Designing a minibinder against an actinomycete nitroreductase

A tyrosine on one of the target's strands is the landmark of this site, with small hydrophobic side chains, a glycine-rich stretch and several charged residues around it. The target is a nitroreductase from Actinomycetes, possibly just one domain of it, and the binder is a helical protein of 67 residues. Every structure and binding effect here is a computational prediction, with no experimental measurement behind it.

Target sequence: MTDLRPLSPAEAVRGLRRAGDAARGFLGTDPVTQNDALLVRELTRREAKVYAAGGALVGCVPNRAQPRQVYVSSTSAGPEPVRALLGHLTTYQRRTSFVALVGADGAAAFLGAGFARGGVLPGHHYAGHAFHDVLVLVKEEPCRS

Starting binder: SRARRRARMVLNALIGIVLEYFEEGRDVEKPFGRFEGLDPEVRRKLEKLIRELRSGKRRFLRRYRRR

Predicted structure:
């Protein structure tokens, strides 16, 4: 069982730095081009919630247009941190709709956690001096009522 | 159906991103101008939203915002 530890924005930024390449694109951040103060401000402004999940980070940002939907990210290649995050979000935040915007390398963790492909945004992600496709992965879970 | 619910989740997610870009003054058309892998209805509705935002029509934003 993977326990989640809530991180402050400052702790989250330090975690993203330590995760290196695995943190690229995490909740729309770009640690390569953004300094720590900017990252902290952006996470705070977007009401991001970030958690340590063992040696990985997971997190979410609410969709202000659809409050029960959240965008989610993980630095882990495995599905267990994602499953733990979703369990927390459904239980404690009453979220019912989850979206991951990932490159091909990040997809397996979310597919293994029960996400389904919803579409592709061609050339949406810039990395390594090239543009790459972004997969739109989605999952729905009924809120416990 | 499951496919219809999935398409709605995708549409809602992309609307959220477009609106966030718009509020930040970012180019809303560049990220979504070519939807090669999306459900055609999702693409059509998203393109409509982008056109309305670029035309300066703001009252429709109430349809997509929650407080």
């Amino acid at each position: 069982m993977t326990d989640l530890r809530p991180l402050s924005p400052a702790e989250a930024v330090r975690g993203l730095r330590r995760a290196g390449d695995a943190a690229r694109g995490f909740l729309g951040t770009d640690p390569v081009t953004q300094n720590d103060a900017l990252l902290v401000r952006e996470l705070t402004r977007r009401e991001a919630k970030v958690y340590a999940a063992g040696g990985a980070l997971v997190g979410c940002v609410p969709n202000r247009a659809q409050p029960r939907q959240v965008y989610v990210s993980s630095t882990s290649a495995g599905p267990e941190p994602v499953r733990a995050l979703l369990g927390h979000l459904t239980t404690y935040q009453r979220r019912t709709s989850f979206v991951a915007l990932v490159g091909a390398d990040g997809a397996a963790a979310f597919l293994g956690a029960g996400f389904a492909r919803g579409g592709v945004l061609p050339g949406h992600h810039y990395a390594g001096h090239a543009f790459h496709d972004v997969l739109v992965l989605v999952k729905e879970e009924p809120c416990r009522s | 159906s499951r496919a219809r619910r999935r398409a709605r989740m995708v549409l809602n997610a992309l609307i959220g991103i477009v609106l966030e870009y718009f509020e930040e003054g970012r180019d809303v058309e560049k990220p979504f101008g070519r939807f090669e892998g999306l459900d055609p209805e999702v693409r059509r509705k998203l393109e409509k939203l982008i056109r309305e935002l670029r035309s300066g029509k703001r009252r429709f934003l109430r349809r997509y915002r929650r407080r």

The binder's first helix lies across the target's strands, passing that tyrosine, Y71. Its second helix and the following loop meet target residues G119 to H124. Each trial alters the template, meaning the best design so far.

Trial 1. Following N to T at position 12 and L to I at position 19, the binder is predicted to bind about as strongly as before. In the first helix, T12 keeps the backbone hydrogen bond to target N63 and the packing against Q66, and also reaches Q69. Position 19 only grazes target A65 either way. Neither substitution is kept.

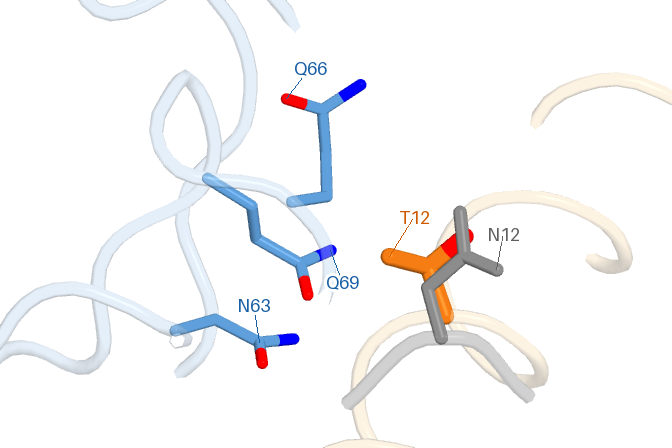
N to T at position 12 beside target N63, Q66 and Q69, with the old side chain gray, the new one orange and target residues blue. Dashes in these pictures mark polar contacts in a single prediction; only those that persist from model to model count as bonds in the text.

Trial 2. P to E at position 31, compared with the template, produces roughly equivalent predicted binding. This second-helix residue stops packing against target H124 but retains its backbone hydrogen bond there, so the proline ring seems dispensable. The template stays.

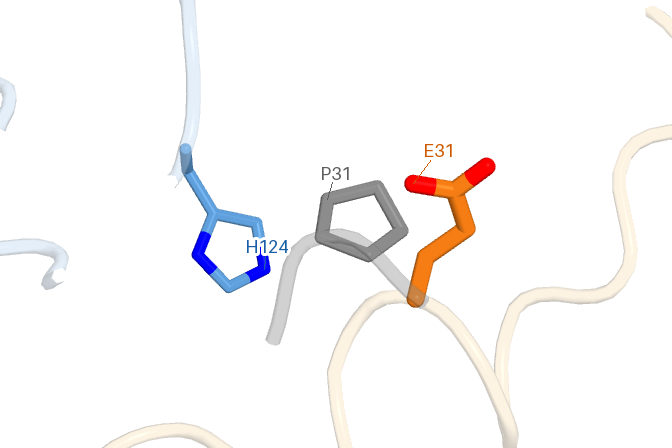
P to E at position 31, with target H124.

Trial 3. Next is N to D at position 12, and predicted affinity improves. Aspartate has nearly the shape of asparagine and makes the same contacts with target N63 and Q66, so these do not explain the gain. A negative charge might suit a loop that also carries target R64, though no new salt bridge appears. D12 enters the template.

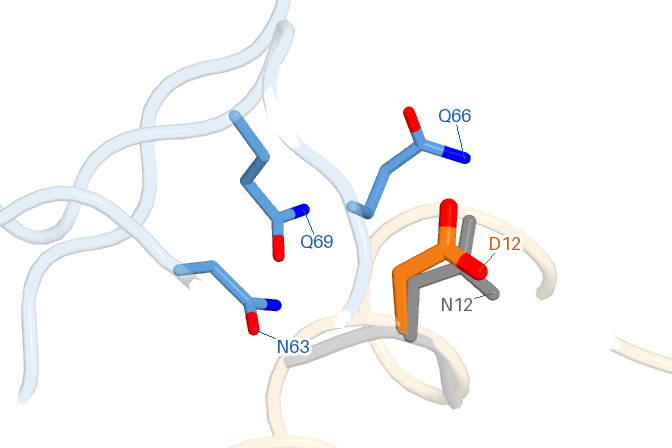
N to D at position 12, with target N63, Q66 and Q69.

Trial 4. Following I to M at position 17 and F to M at position 35, the binder is expected to bind more strongly. On the first helix, isoleucine only packs against target Y71, whereas M17 also reaches L101 and hydrogen bonds to Y71 through its backbone. In the loop, M35 keeps target L121 and adds G119. Flexible, unbranched side chains plausibly settle better onto this surface, but the credit cannot be divided. Both are carried forward.

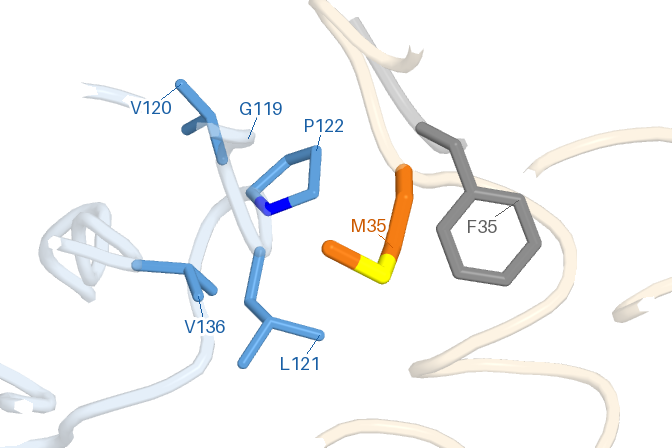
F to M at position 35, with target G119, V120, L121, P122 and V136.

Trial 5. M to H at position 17 with L to Q at position 19 gives modelled binding on a par with the template. H17 gives up packing on target Y71 but keeps the backbone bond to it, stays against L101 and adds a hydrogen bond to H124, perhaps an even trade. Q19 remains at the margin, near target A65. The template is unchanged.

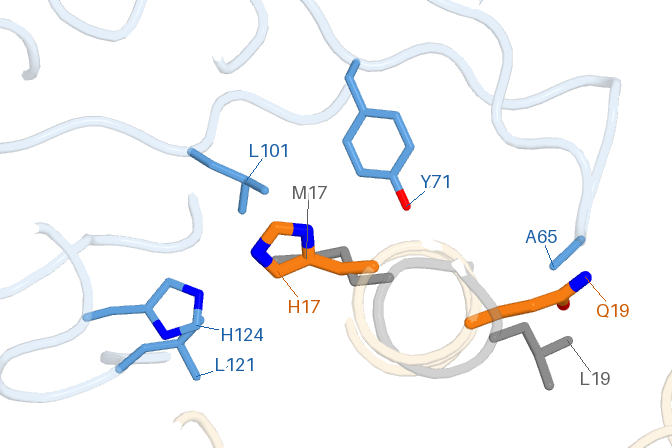
M to H at position 17 and L to Q at position 19, with target A65, Y71, L101, L121 and H124.

Trial 6. With G to S at position 37 and R to W at position 66, predicted affinity is maintained. Loop residue 37 hardly meets the target in either form. In the last helix, tryptophan removes a positive charge near target R64 and packs against R64 and A65. That sounds helpful, yet the pair brings no clear benefit and is dropped.

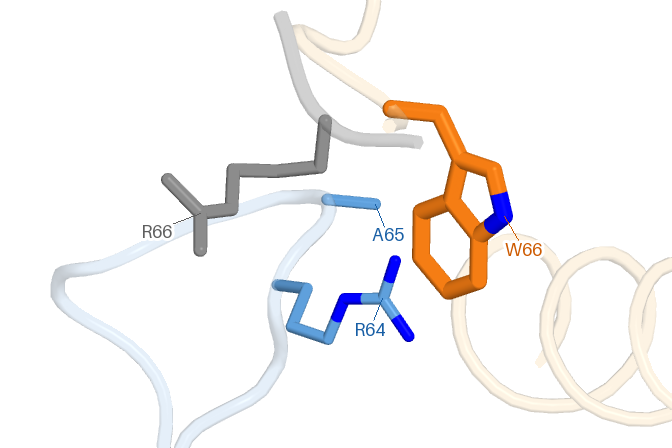
R to W at position 66, with target R64 and A65.

Trial 7. Following R to Q at position 5 and M to F at position 17, the binder is predicted to bind more weakly. Q5, early in the first helix, cannot form arginine's salt bridge with target E140. F17 still touches target L101 but loses both the packing and the backbone bond at Y71, possibly because its rigid ring shifts the helix. Either change could be responsible, and neither is kept.

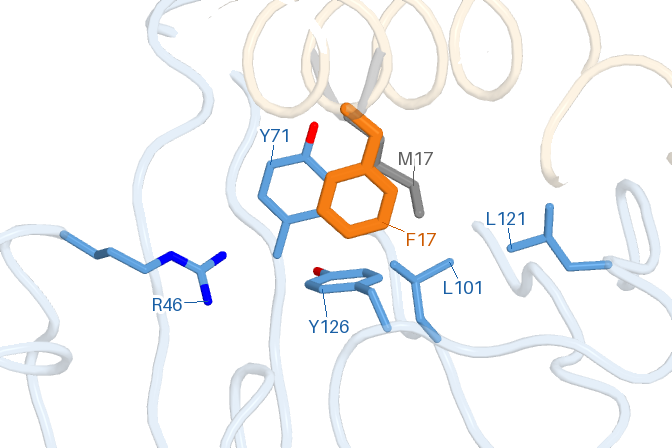
M to F at position 17, with target R46, Y71, L101, L121 and Y126.

Trial 8. M to Y at position 9 with V to W at position 10 produces much looser predicted binding than the template. Y9 hydrogen bonds to the backbone of target E140 but loses methionine's backbone bond to Q69 and its packing on S97, V138 and K139. W10 spreads onto target G119 and V136, while binder R6 comes off A116 and V138. Two large rings probably prop the first helix away from the strands. Both are discarded.

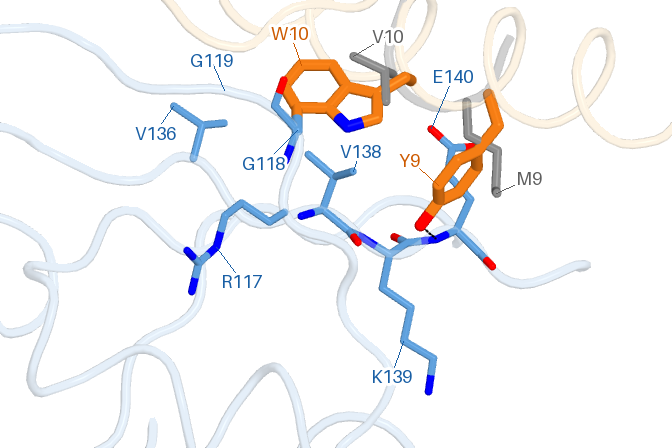
M to Y at position 9 and V to W at position 10, with the old binder overlaid on the new pose, beside target R117, G118, G119, V136, V138, K139 and E140.

Trial 9. For M to E at position 17 with E to D at position 24, computed affinity worsens. E17 still lies against target Y71 and L101, but the backbone bond is gone and a charge now sits on a largely nonpolar patch. Further along the helix, the shorter D24 loses the salt bridge to target R45. Both effects may contribute, and the template stays.

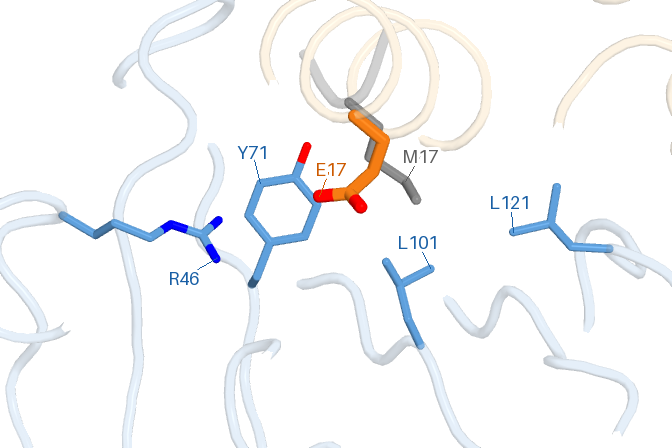
M to E at position 17, with target R46, Y71, L101 and L121.

Trial 10. Following P to K at position 31, the binder is expected to bind more weakly. Proline makes little contact in this template, and lysine gains packing on target H124 and a hydrogen bond to its backbone. However, binder Y21 loses its own hydrogen bond and packing with H124. Since glutamate was tolerated here in an earlier template, displacing Y21 is a likelier cause than losing proline. P31 stays.

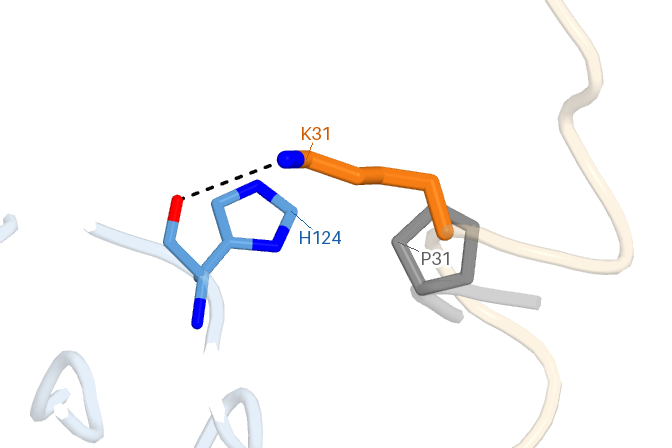
P to K at position 31, with target H124.

Trial 11. A to V at position 13 produces looser modelled binding than the template. Valine still packs against target V99 and keeps the backbone bond to Q69, but the backbone bonds from binder residues 13 and 17 to target Y71 both disappear. So do binder E20's salt bridges to target R45 and R64. The branched side chain seems too big to let the helix sit close, and alanine is retained.

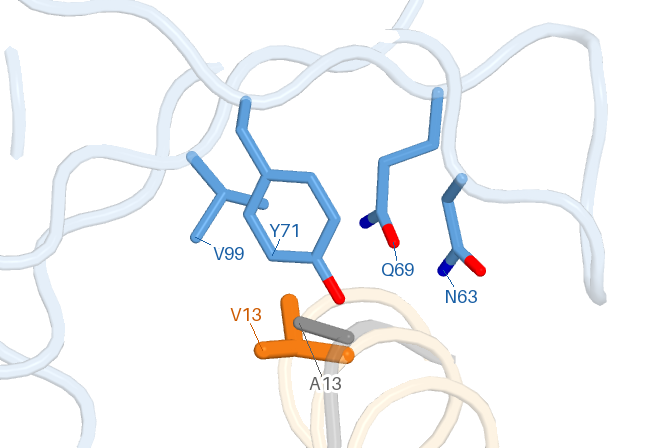
A to V at position 13, with target N63, Q69, Y71 and V99.

Trial 12. With R to K at position 65, predicted affinity holds steady. Neither side chain in this last-helix position makes a lasting contact with the target. Binder E20 loses its salt bridge to target R64, which suggests that this bridge matters little. The template stands.

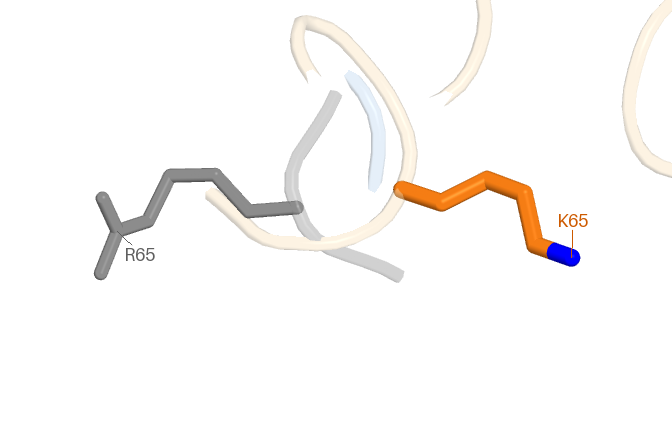
R to K at position 65, with no target residue near enough to draw.

Trial 13. Following A to E at position 13 and E to S at position 24, the binder is predicted to bind far more weakly. No reliable bound arrangement emerges, so the new contacts are unknown. Glutamate would put bulk and charge against target V99, where even valine seems too large, and serine cannot form a salt bridge with target R45. The pair is rejected.

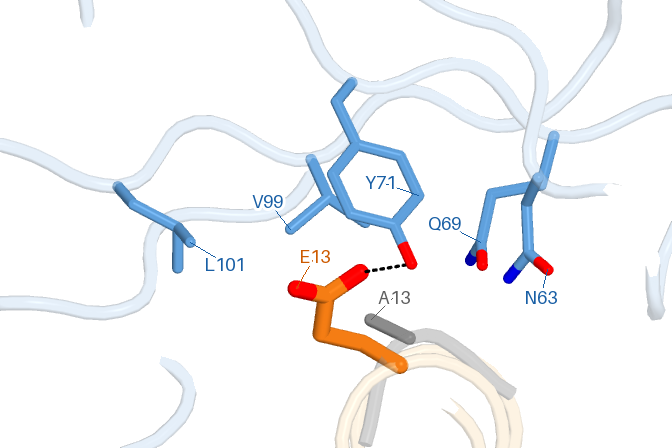
A to E at position 13, with target N63, Q69, Y71, V99 and L101.

Trial 14. R to Y at position 6 with M to Y at position 17 produces about equivalent predicted binding. Y6, in the first helix, covers target A116 and V138 as arginine does. Y17 keeps the backbone bond to target Y71, packs against L101, L121 and H124, and hydrogen bonds to H124. A ring can therefore fit here, perhaps helped by a polar group, which histidine also has and phenylalanine lacks. Neither is adopted.

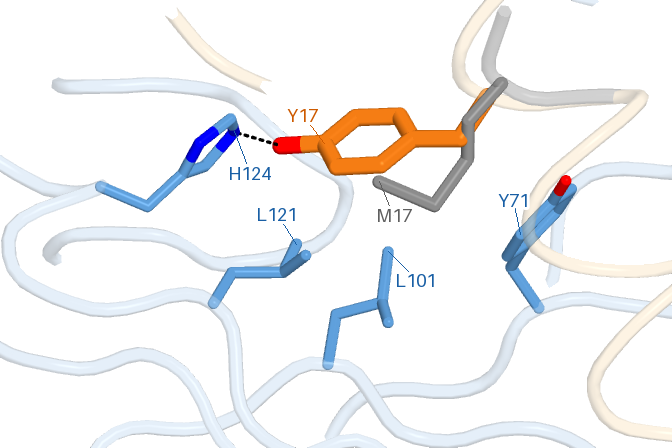
M to Y at position 17, with target Y71, L101, L121 and H124.

Trial 15. For V to T at position 10 with I to F at position 15, computed affinity is essentially maintained. Threonine, similar in size to valine, stays on target G118 but loses V138. Position 15 goes from brushing target A65 to no steady contact. These first-helix changes appear tolerable, but are not kept.

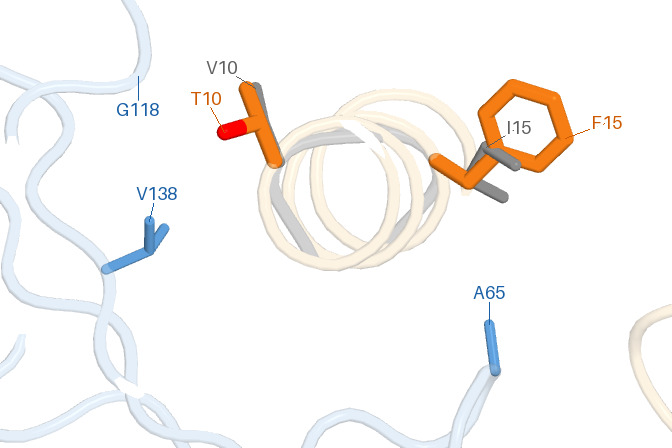
V to T at position 10 and I to F at position 15, with target A65, G118 and V138.

Trial 16. Following M to A at position 9 and F to H at position 22, the binder is predicted to bind more strongly. A9 keeps the backbone bond to target Q69 and the packing on V138 and E140, while giving up S97 and K139. Binder R5 loses its salt bridge to target E140, so that bridge looks optional. Position 22, later in the same helix, has no steady target contact either way. Helix-friendly alanine may seat more easily, but the contacts do not explain the gain and neither substitution is tested alone. Both are kept.

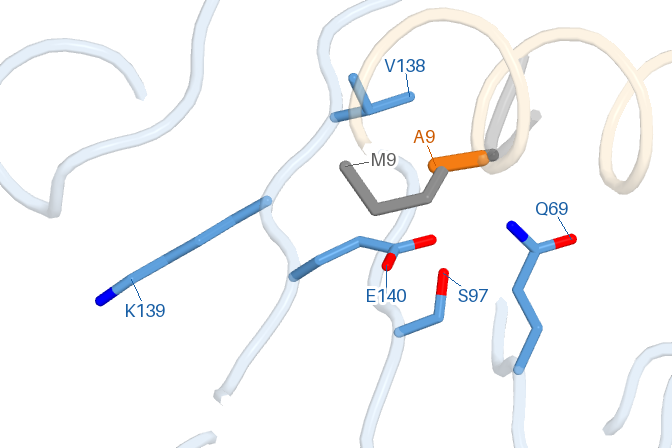
M to A at position 9, with target Q69, S97, V138, K139 and E140.

The best design overall comes from trial 16 and carries A9, D12, M17, H22 and M35. It is predicted to bind far better than the starting binder, with a confidently modelled interface.

Final binder: SRARRRARAVLDALIGMVLEYHEEGRDVEKPFGRMEGLDPEVRRKLEKLIRELRSGKRRFLRRYRRR

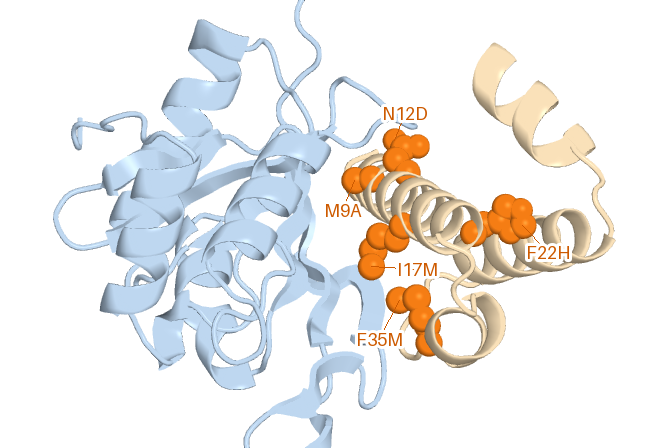
The final complex, with the target pale blue, the binder pale orange and side chains that differ from the start as orange spheres.

For this target, the predictions favor a first helix lying close enough for its backbone at positions 9, 12, 13 and 17 to hydrogen bond with target N63, Q69 and Y71. That means alanine at 13 against target V99, compact residues at 9 and 10 near V138, and aspartate at 12. At 17, methionine suits target Y71 and L101, while histidine and tyrosine appear tolerated; all three preserve the backbone bond.

Around this core, the favored design has E24 paired with target R45, Y21 against target H124, and F32 and M35 on target L121. Binder positions 15, 19, 37 and 65 seem permissive. The predictions argue against a larger side chain at 13, large rings at 9 and 10 together, and lysine at 31. Phenylalanine or glutamate at 17 and shorter residues at 24 also deserve caution, though each is seen only alongside another substitution.